The target is a murein L,D-transpeptidase from Verrucomicrobiae, with the sequence: MARNSPTPSATGKKLPVSSRSKAASKRVAPLLKPELEKLGLKIGDPIFIRIFKEESELEVFLQGENDTTYTHFKTYKICKWSGKLGPKLKEGDGQSPEGFYFVTPGRMNPNSRFHLSFDLGYPNAYDEYHGRTGSFLMVHGACVSIGCYAMTDPLIEEIYTLAAAALTNNQKFFRVHSFPFRMTDARMNEEADKKAKWLEFWANLKEGYDYFEMMNQPPNVKLEAGKYVFGNP

The starting design is a minibinder of 86 residues: EKLTLEQKEYVLFKILAAVFEKVSEEDRVKMQRFMREMEIKYNGELTDEEMKEYLRELKEFGLKIIKENGLEDDKEIQELLEEVER

Predicted starting complex, target first:
């Protein structure tokens, strides 16, 4: 379990709603619905998100009503993220995080100065075990970053609407898995050949990446002996 | 052409992001704490008066960090400072 970052609505346990998030939903729902219907999906289906730093991409997957697996819905360009490949280690290092995070209703912010946002919950239990520090690492609008993932206002409206609808429709939390790059065998071999500083950490991330690639379901993620351990959700 | 308050906010965000990349780790911590405080203090839809106060706080903080780090003559930062005053 990751330590929660404070949010503007940290005292609430319910999904916050605002005139802004309602207006965003009204703007984007007519656009989203036909695209979702082509895939047998709907607004309110359970959501899963992956982030790839090198590619500057955020993937949204949804789980259809009668499906056990998640279907890729849309890939959104990340307008800005901060730092370089490698994990966030401490407050002030300017790094956007890598790891396995989750977002609860209390981490959603429909009143952000960055339009709409949600907090990833850095540091998670893994980060804390390794003495990593920081807070306030979000996915949000605009195209500026001091460690967060900025999507622009139009794109965060779609992502936020889908995420908020899933949480409203009985999803207790949604997972956001952040990776340095698409963790193919070929790319990992390149990093091994270069004796990359983060190779061991990235090999551990790849276990979770591969689980989803194989199963089309995000894994349950635990911390055991300083490592991420992945199992059935 | 005169900037709206929202456009001024965005230019100030660009100033802070540019400064963030050019300062020490210690000052990056100060900047992240400041932005978190602003996110909490100025939550939601603001009146014009609240928005003006918020923009004043952003600008004052940005100028302070710029001065403390000797960035007054940075070309990128100066161009953005000129833009925000339109």
């Amino acid at each position: 379990m990751a330590r929660n970052s404070p949010t503007p609505s940290a005292t609430g346990k319910k999904l916050p709603v605002s005139s802004r998030s309602k207006a965003a939903s009204k703007r984007v729902a007519p656009l989203l619905k036909p695209e979702l219907e082509k895939l047998g999906l709907k607004i309110g289906d359970p959501i899963f998100i992956r982030i790839f730093k090198e590619e500057s991409e955020l993937e949204v997957f949804l789980q259809g009503e009668n499906d056990t697996t998640y279907t890729h819905f849309k890939t959104y360009k990340i307008c800005k993220w901060s730092g370089k490949l490698g994990p966030k280690l401490k407050e002030g290092d300017g790094q956007s995080p890598e790891g396995f995070y989750f977002v609860t209703p209390g981490r959603m912010n429909p009143n952000s100065r960055f339009h709409l946002s949600f907090d990833l919950g850095y540091p998670n239990a893994y980060d804390e075990y390794h003495g990593r520090t920081g807070s306030f690492l979000m996915v949000h609008g605009a195209c500026v970053s001091i460690g967060c993932y900025a999507m622009t206002d139009p794109l965060i409206e779609e992502i936020y609407t889908l995420a908020a609808a899933a949480l409203t429709n009985n999803q207790k939390f949604f997972r956001v898995h952040s990776f340095p790059f698409r963790m193919t065998d070929a790319r990992m071999n390149e990093e091994a050949d270069k004796k990359a500083k983060w190779l061991e950490f990235w090999a551990n991330l790849k276990e979770g990446y591969d689980y989803f690639e194989m199963m089309n379901q995000p894994p349950n993620v635990k911390l055991e002996a300083g490592k991420y351990v992945f199992g059935n959700p | 052409e005169k900037l709206t308050l929202e456009q001024k906010e965005y230019v100030l965000f660009k100033i802070l992001a540019a400064v963030f990349e050019k300062v020490s780790e210690e000052d990056r911590v100060k900047m992240q704490r400041f932005m978190r405080e602003m996110e909490i203090k100025y939550n939601g839809e603001l009146t014009d008066e609240e928005m003006k106060e918020y923009l004043r706080e952003l600008k004052e903080f940005g100028l302070k960090i710029i001065k403390e780090n000797g960035l007054e003559d940075d070309k990128e930062i100066q161009e953005l400072l000129e833009e925000v005053e339109r």

The site consists mostly of target loops, which present Lys90 to Gly94, Asn109 to Phe114, Ser135 and Phe136, and Ala142 to Ile146. The binder meets this mixed polar and hydrophobic surface mainly through helices 1 and 2 and the loop leading to helix 3. All structures and outcomes described here come from computation, and none has been measured experimentally. Each trial edits the best design so far, called the parent.

The first trial makes the edit R36K in helix 2, where the binder's Arg36 hydrogen bonds to target Ser135 and rests against target Phe136. Predicted binding is unchanged. Lysine keeps the Phe136 contact without the hydrogen bond, suggesting that this bond contributes little. The starting design remains the parent.

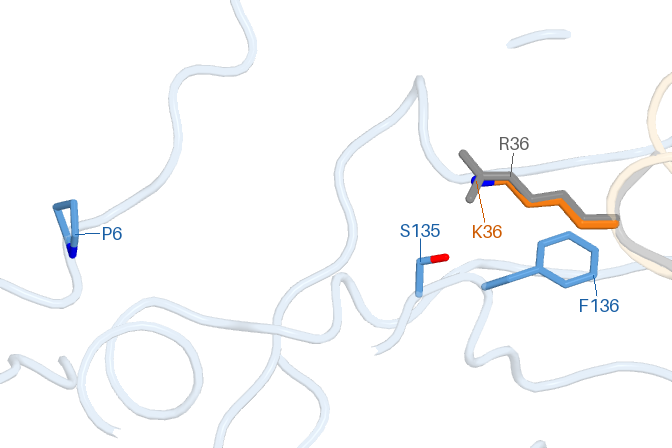
R36K near target Pro6, Ser135 and Phe136, with the old side chain in gray, the new one in orange and target residues in blue. In every panel, a dashed line is a polar contact in that particular model; the description keeps to bonds found in a majority of the models.

Also in helix 2, E25I replaces a glutamate that lies against target Lys90 and Gly92 and forms a salt bridge with the lysine. The edit is predicted to be tolerated, and is not kept. Isoleucine only grazes target Glu91 and Gly92, while binder Tyr10 gains contact with target Val144 and binder Met35 leaves target Ile146. The salt bridge may be dispensable, or its loss offset elsewhere.

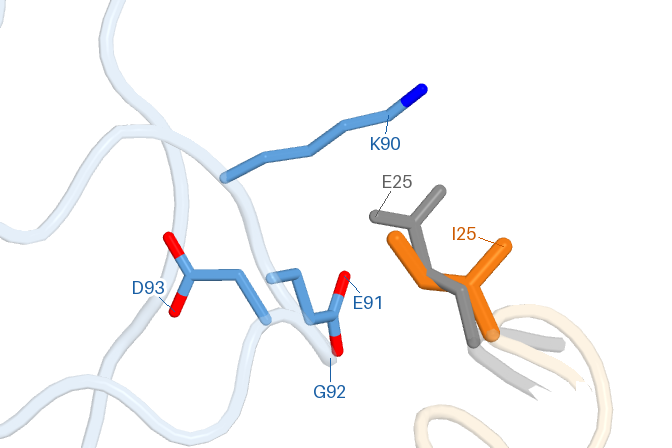
E25I beside target Lys90, Glu91, Gly92 and Asp93.

F20N puts a small amide in place of a helix 1 ring that covers target Gly94 and Ile146. Predicted binding is reduced, and the parent stands. Asparagine reaches only Ile146, and binder Gln32 loses its hydrogen bond to that residue's backbone. The ring probably fills space beside the glycine and supports the neighbouring polar contact.

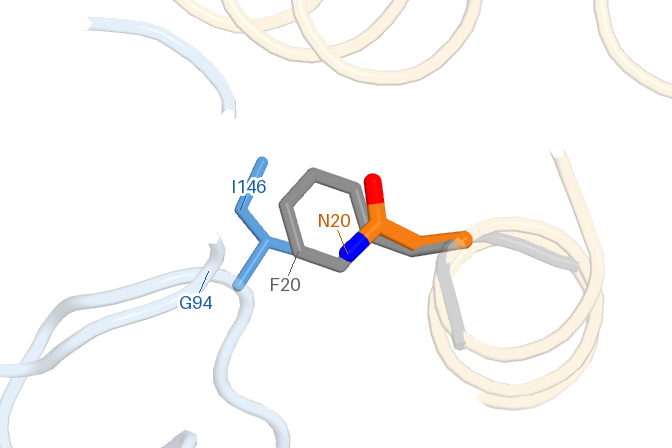
F20N with target Gly94 and Ile146.

In helix 3, Y54H changes a tyrosine that leans on target Arg113. Here predicted binding is improved, and the variant becomes the parent. Histidine makes only faint contact with Arg113, and binder Phe13 ceases to pack against that arginine. A smaller ring may ease crowding, but the contacts do not explain the gain.

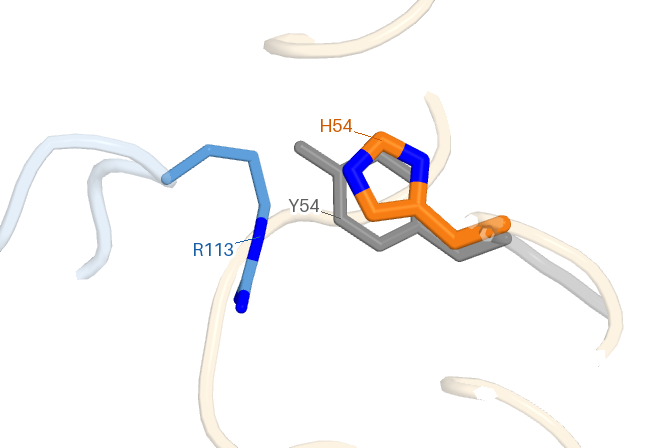
Y54H next to target Arg113.

G44A adds a methyl group in the binder's loop, where the glycine backbone hydrogen bonds to target Arg113 and to the backbone of target Asn111. The edit is predicted to be advantageous and is carried forward with Y54H. Ala44 retains only the bond to Arg113, but binder Phe13 regains its contact with that arginine and binder Met35 now meets target Phe114. Alanine allows fewer backbone conformations than glycine, so it may steady the loop in a way that helps nearby packing.

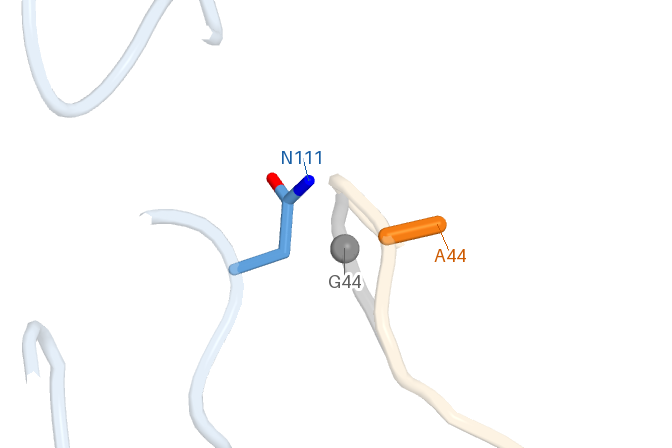
G44A alongside target Asn111.

R36K is then tried in this new parent, whose Arg36 still engages target Ser135 and Phe136. It leaves predicted binding unchanged and is not adopted. This time lysine preserves both the hydrogen bond and the packing, so either long, basic side chain appears to serve.

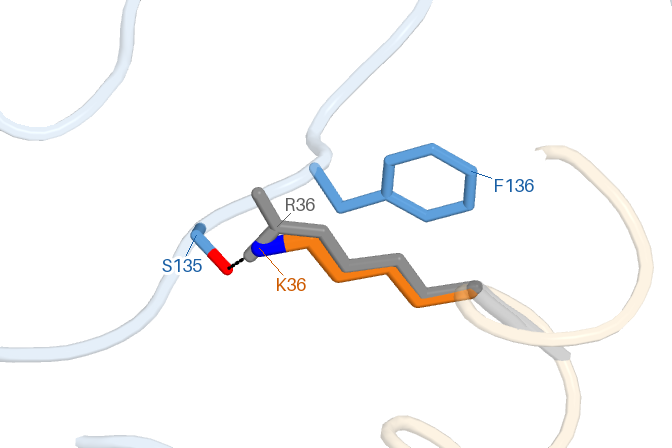
R36K with target Ser135 and Phe136.

G62A alters a helix 3 glycine that has no persistent contact with the target. The prediction is neutral, and the parent keeps its glycine. Alanine likewise makes no lasting contact; although it generally favors helices, any such benefit does not seem to reach the interface.

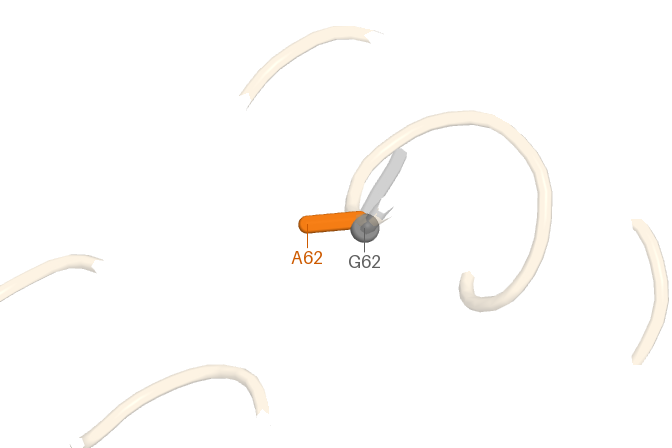
G62A, with no target residue close enough to be drawn.

Back in helix 1, F13L exchanges the ring that touches target Arg113, Phe114 and Val144 for a branched aliphatic chain. Leucine is predicted to be tolerated, without displacing the parent. It retains only the Phe114 contact, and the hydrogen bonds from binder Asn43 to target Asn109 and from binder Ala44 to target Arg113 disappear. A new bond between binder Tyr10 and the backbone of target Cys143 may compensate.

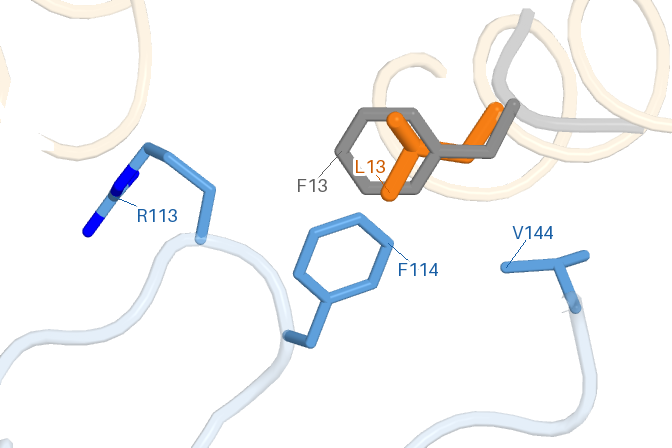
F13L among target Arg113, Phe114 and Val144.

The edit E45K reverses the charge of a binder loop residue that forms a salt bridge with target Arg20. Predicted binding is unchanged, as is the parent. Lysine merely brushes target Ser19 and Asn111. The lost ion pair seems to be worth little, as is common where water competes for charged groups.

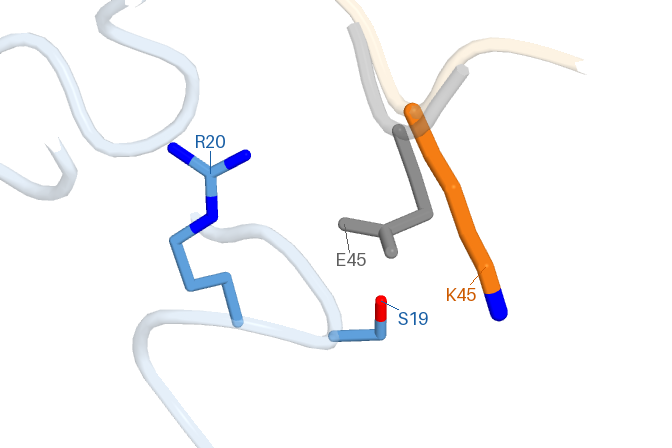
E45K near target Ser19 and Arg20.

E9A removes the helix 1 carboxylate that pairs with target Arg113. This edit is predicted to be damaging and is discarded. Alanine has no stable target contact, binder Phe13 separates from target Val144, and binder Asn43 loses its bond to target Asn109, although binder Tyr10 gains packing and a hydrogen bond with target Asp153. The salt bridge plausibly holds Arg113 in place for the binder residues gathered around it.

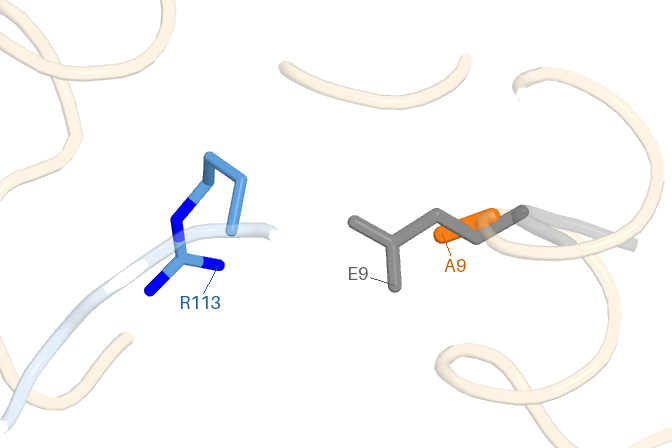
E9A with target Arg113.

F13E introduces a negative charge where the parent's ring contacts target Arg113, Phe114 and Val144. The result is reduced predicted binding, so phenylalanine stays. Glutamate touches only Phe114, forming no salt bridge with Arg113, and binder Asn43 loses its bond to target Asn109. Because leucine gives up these same contacts without penalty, the likelier cause is the cost of placing a carboxylate against a hydrophobic patch.

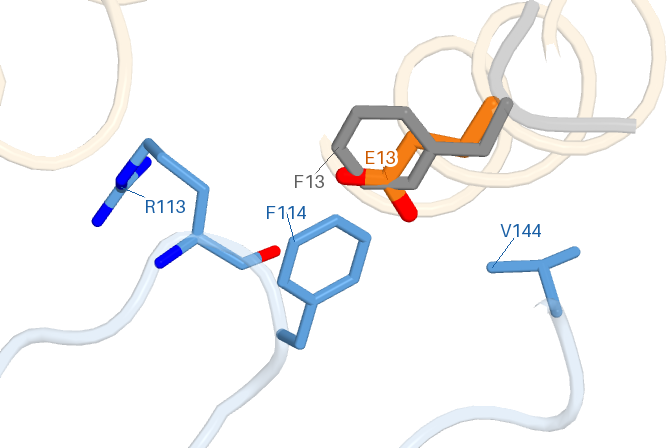
F13E beside target Arg113, Phe114 and Val144.

F13Y adds a hydroxyl to the same ring, which sits among those same target residues. Predicted binding holds level, and the edit is not retained. Tyrosine preserves the packing against target Arg113, Phe114 and Val144. Together, the variants suggest that binder position 13 needs hydrophobic bulk more than a particular shape.

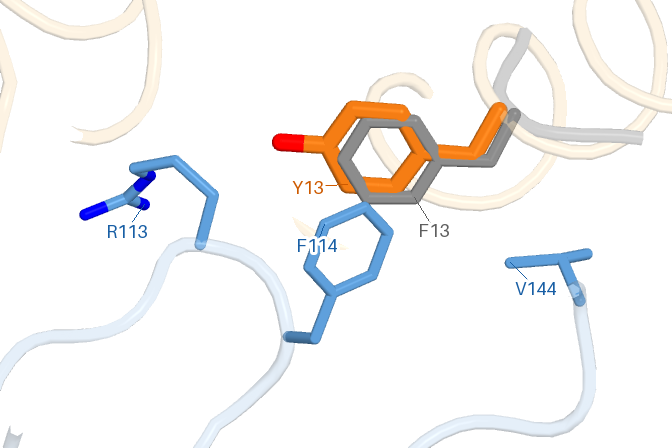
F13Y with target Arg113, Phe114 and Val144.

In helix 2, R28M replaces an arginine that lies against target Gly92 and hydrogen bonds to its backbone. Methionine is predicted to be damaging and is set aside. It keeps the packing but not the bond, while a salt bridge appears between binder Glu21 and target Lys80. A nonpolar side chain may be a poor partner for this polar stretch of the target.

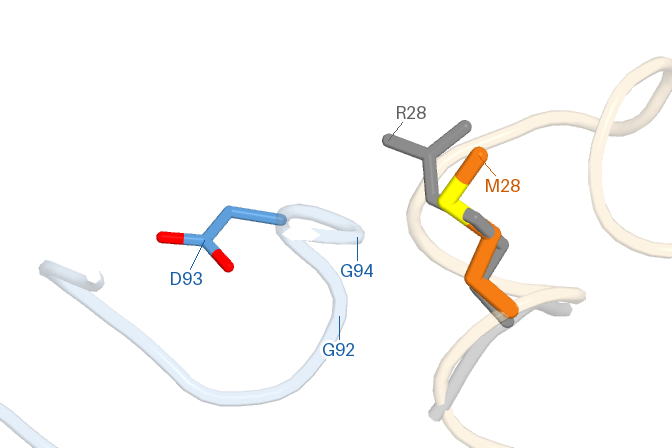
R28M near target Gly92, Asp93 and Gly94.

R28N substitutes a short amide for that arginine, again at the contact with target Gly92. With this edit predicted binding is unchanged, and the parent is retained. Asparagine also touches Gly92 without hydrogen bonding to it, so the missing bond alone cannot account for the methionine result. Polarity at this position fits both outcomes better.

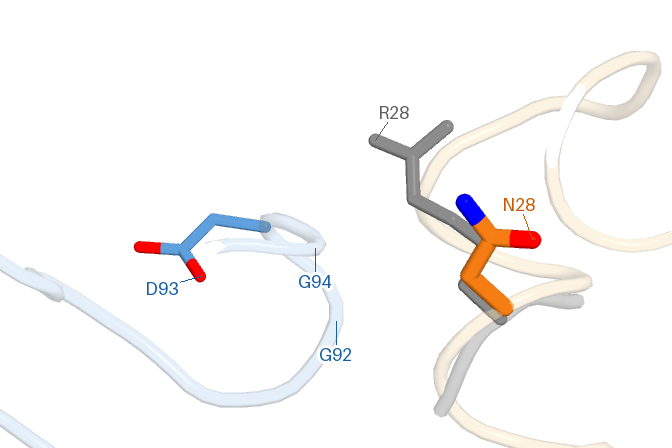
R28N beside target Gly92, Asp93 and Gly94.

N43V places a branched, nonpolar residue in the binder's loop, where the parent's asparagine hydrogen bonds to target Asn109. Predicted binding is greatly reduced, and the edit is dropped. Valine loses that bond and scarcely reaches target Asn111. Binder Ala44 and Arg28 also lose their hydrogen bonds to target Arg113 and Gly92, respectively, and binder Met35 parts from target Ile146. Since F13L loses the Asn109 bond without harm, the likely explanation is broader: valine may disfavor the loop's conformation and shift the seating of helix 2.

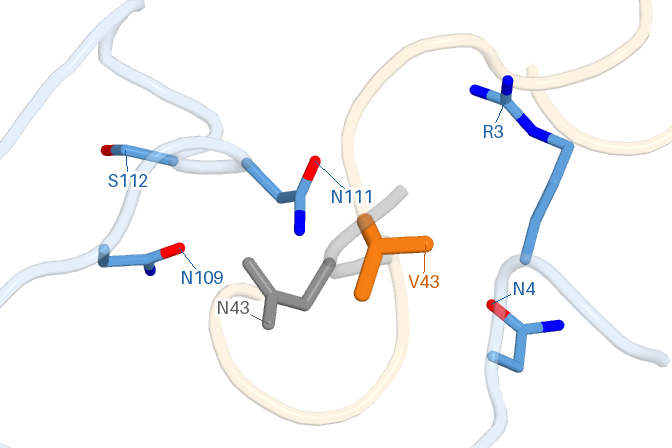
N43V with target Arg3, Asn4, Asn109, Asn111 and Ser112.

M51L changes a helix 3 methionine in marginal contact with target Arg113. The edit is predicted to be tolerated and is not carried forward. Leucine's contact is equally marginal, and binder Met35 loses its packing against target Phe114, apparently at little cost.

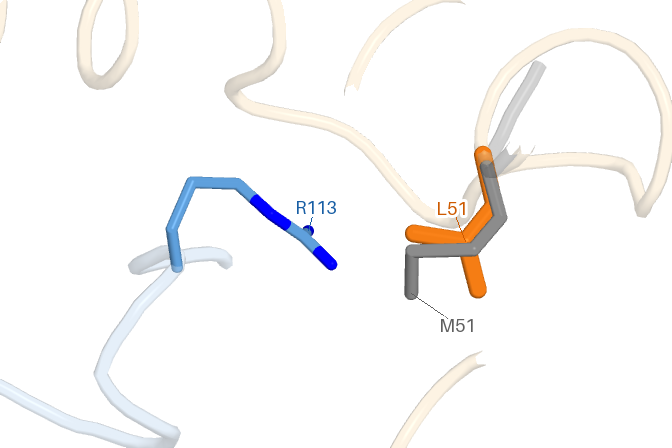
M51L next to target Arg113.

The best design overall carries Y54H and G44A, with a confidently modelled interface and improved predicted binding relative to the start: EKLTLEQKEYVLFKILAAVFEKVSEEDRVKMQRFMREMEIKYNAELTDEEMKEHLRELKEFGLKIIKENGLEDDKEIQELLEEVER

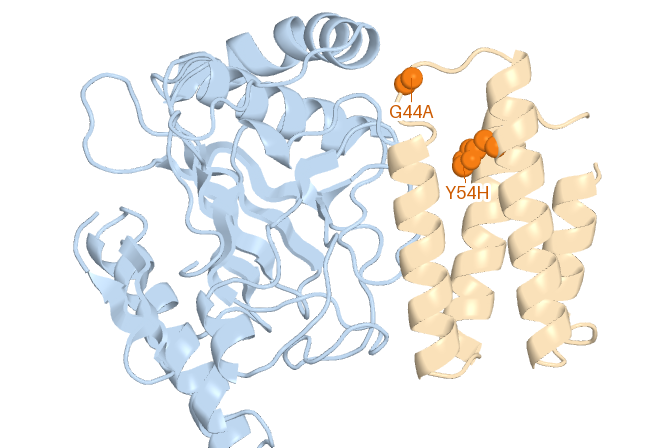
The whole final complex, with the target in pale blue, the binder in pale orange and the side chains changed by G44A and Y54H as orange spheres.

The predictions favor a binder that surrounds target Arg113, offering a carboxylate from Glu9, backbone hydrogen bonds from Tyr42 and Ala44, and packing from Phe13, Tyr42, Leu46 and His54, which rests on the arginine in the final model. In the binder they prefer histidine to tyrosine at 54, alanine to glycine at 44 and, most strongly, asparagine to valine at 43. The target's hydrophobic residues call for a large nonpolar side chain at binder position 20 and phenylalanine, tyrosine or leucine at 13, whereas position 28 suits a polar residue such as arginine or asparagine. Binder Gln32 and Glu39 supply further hydrogen bonds, although no trial tests them. The salt bridges from binder positions 25 and 45 each appear dispensable, and positions 36, 51 and 62 accept conservative edits. The changes to avoid, on these predictions, are valine at 43, loss of the acid at 9, an acid at 13, a small polar residue at 20 and methionine at 28.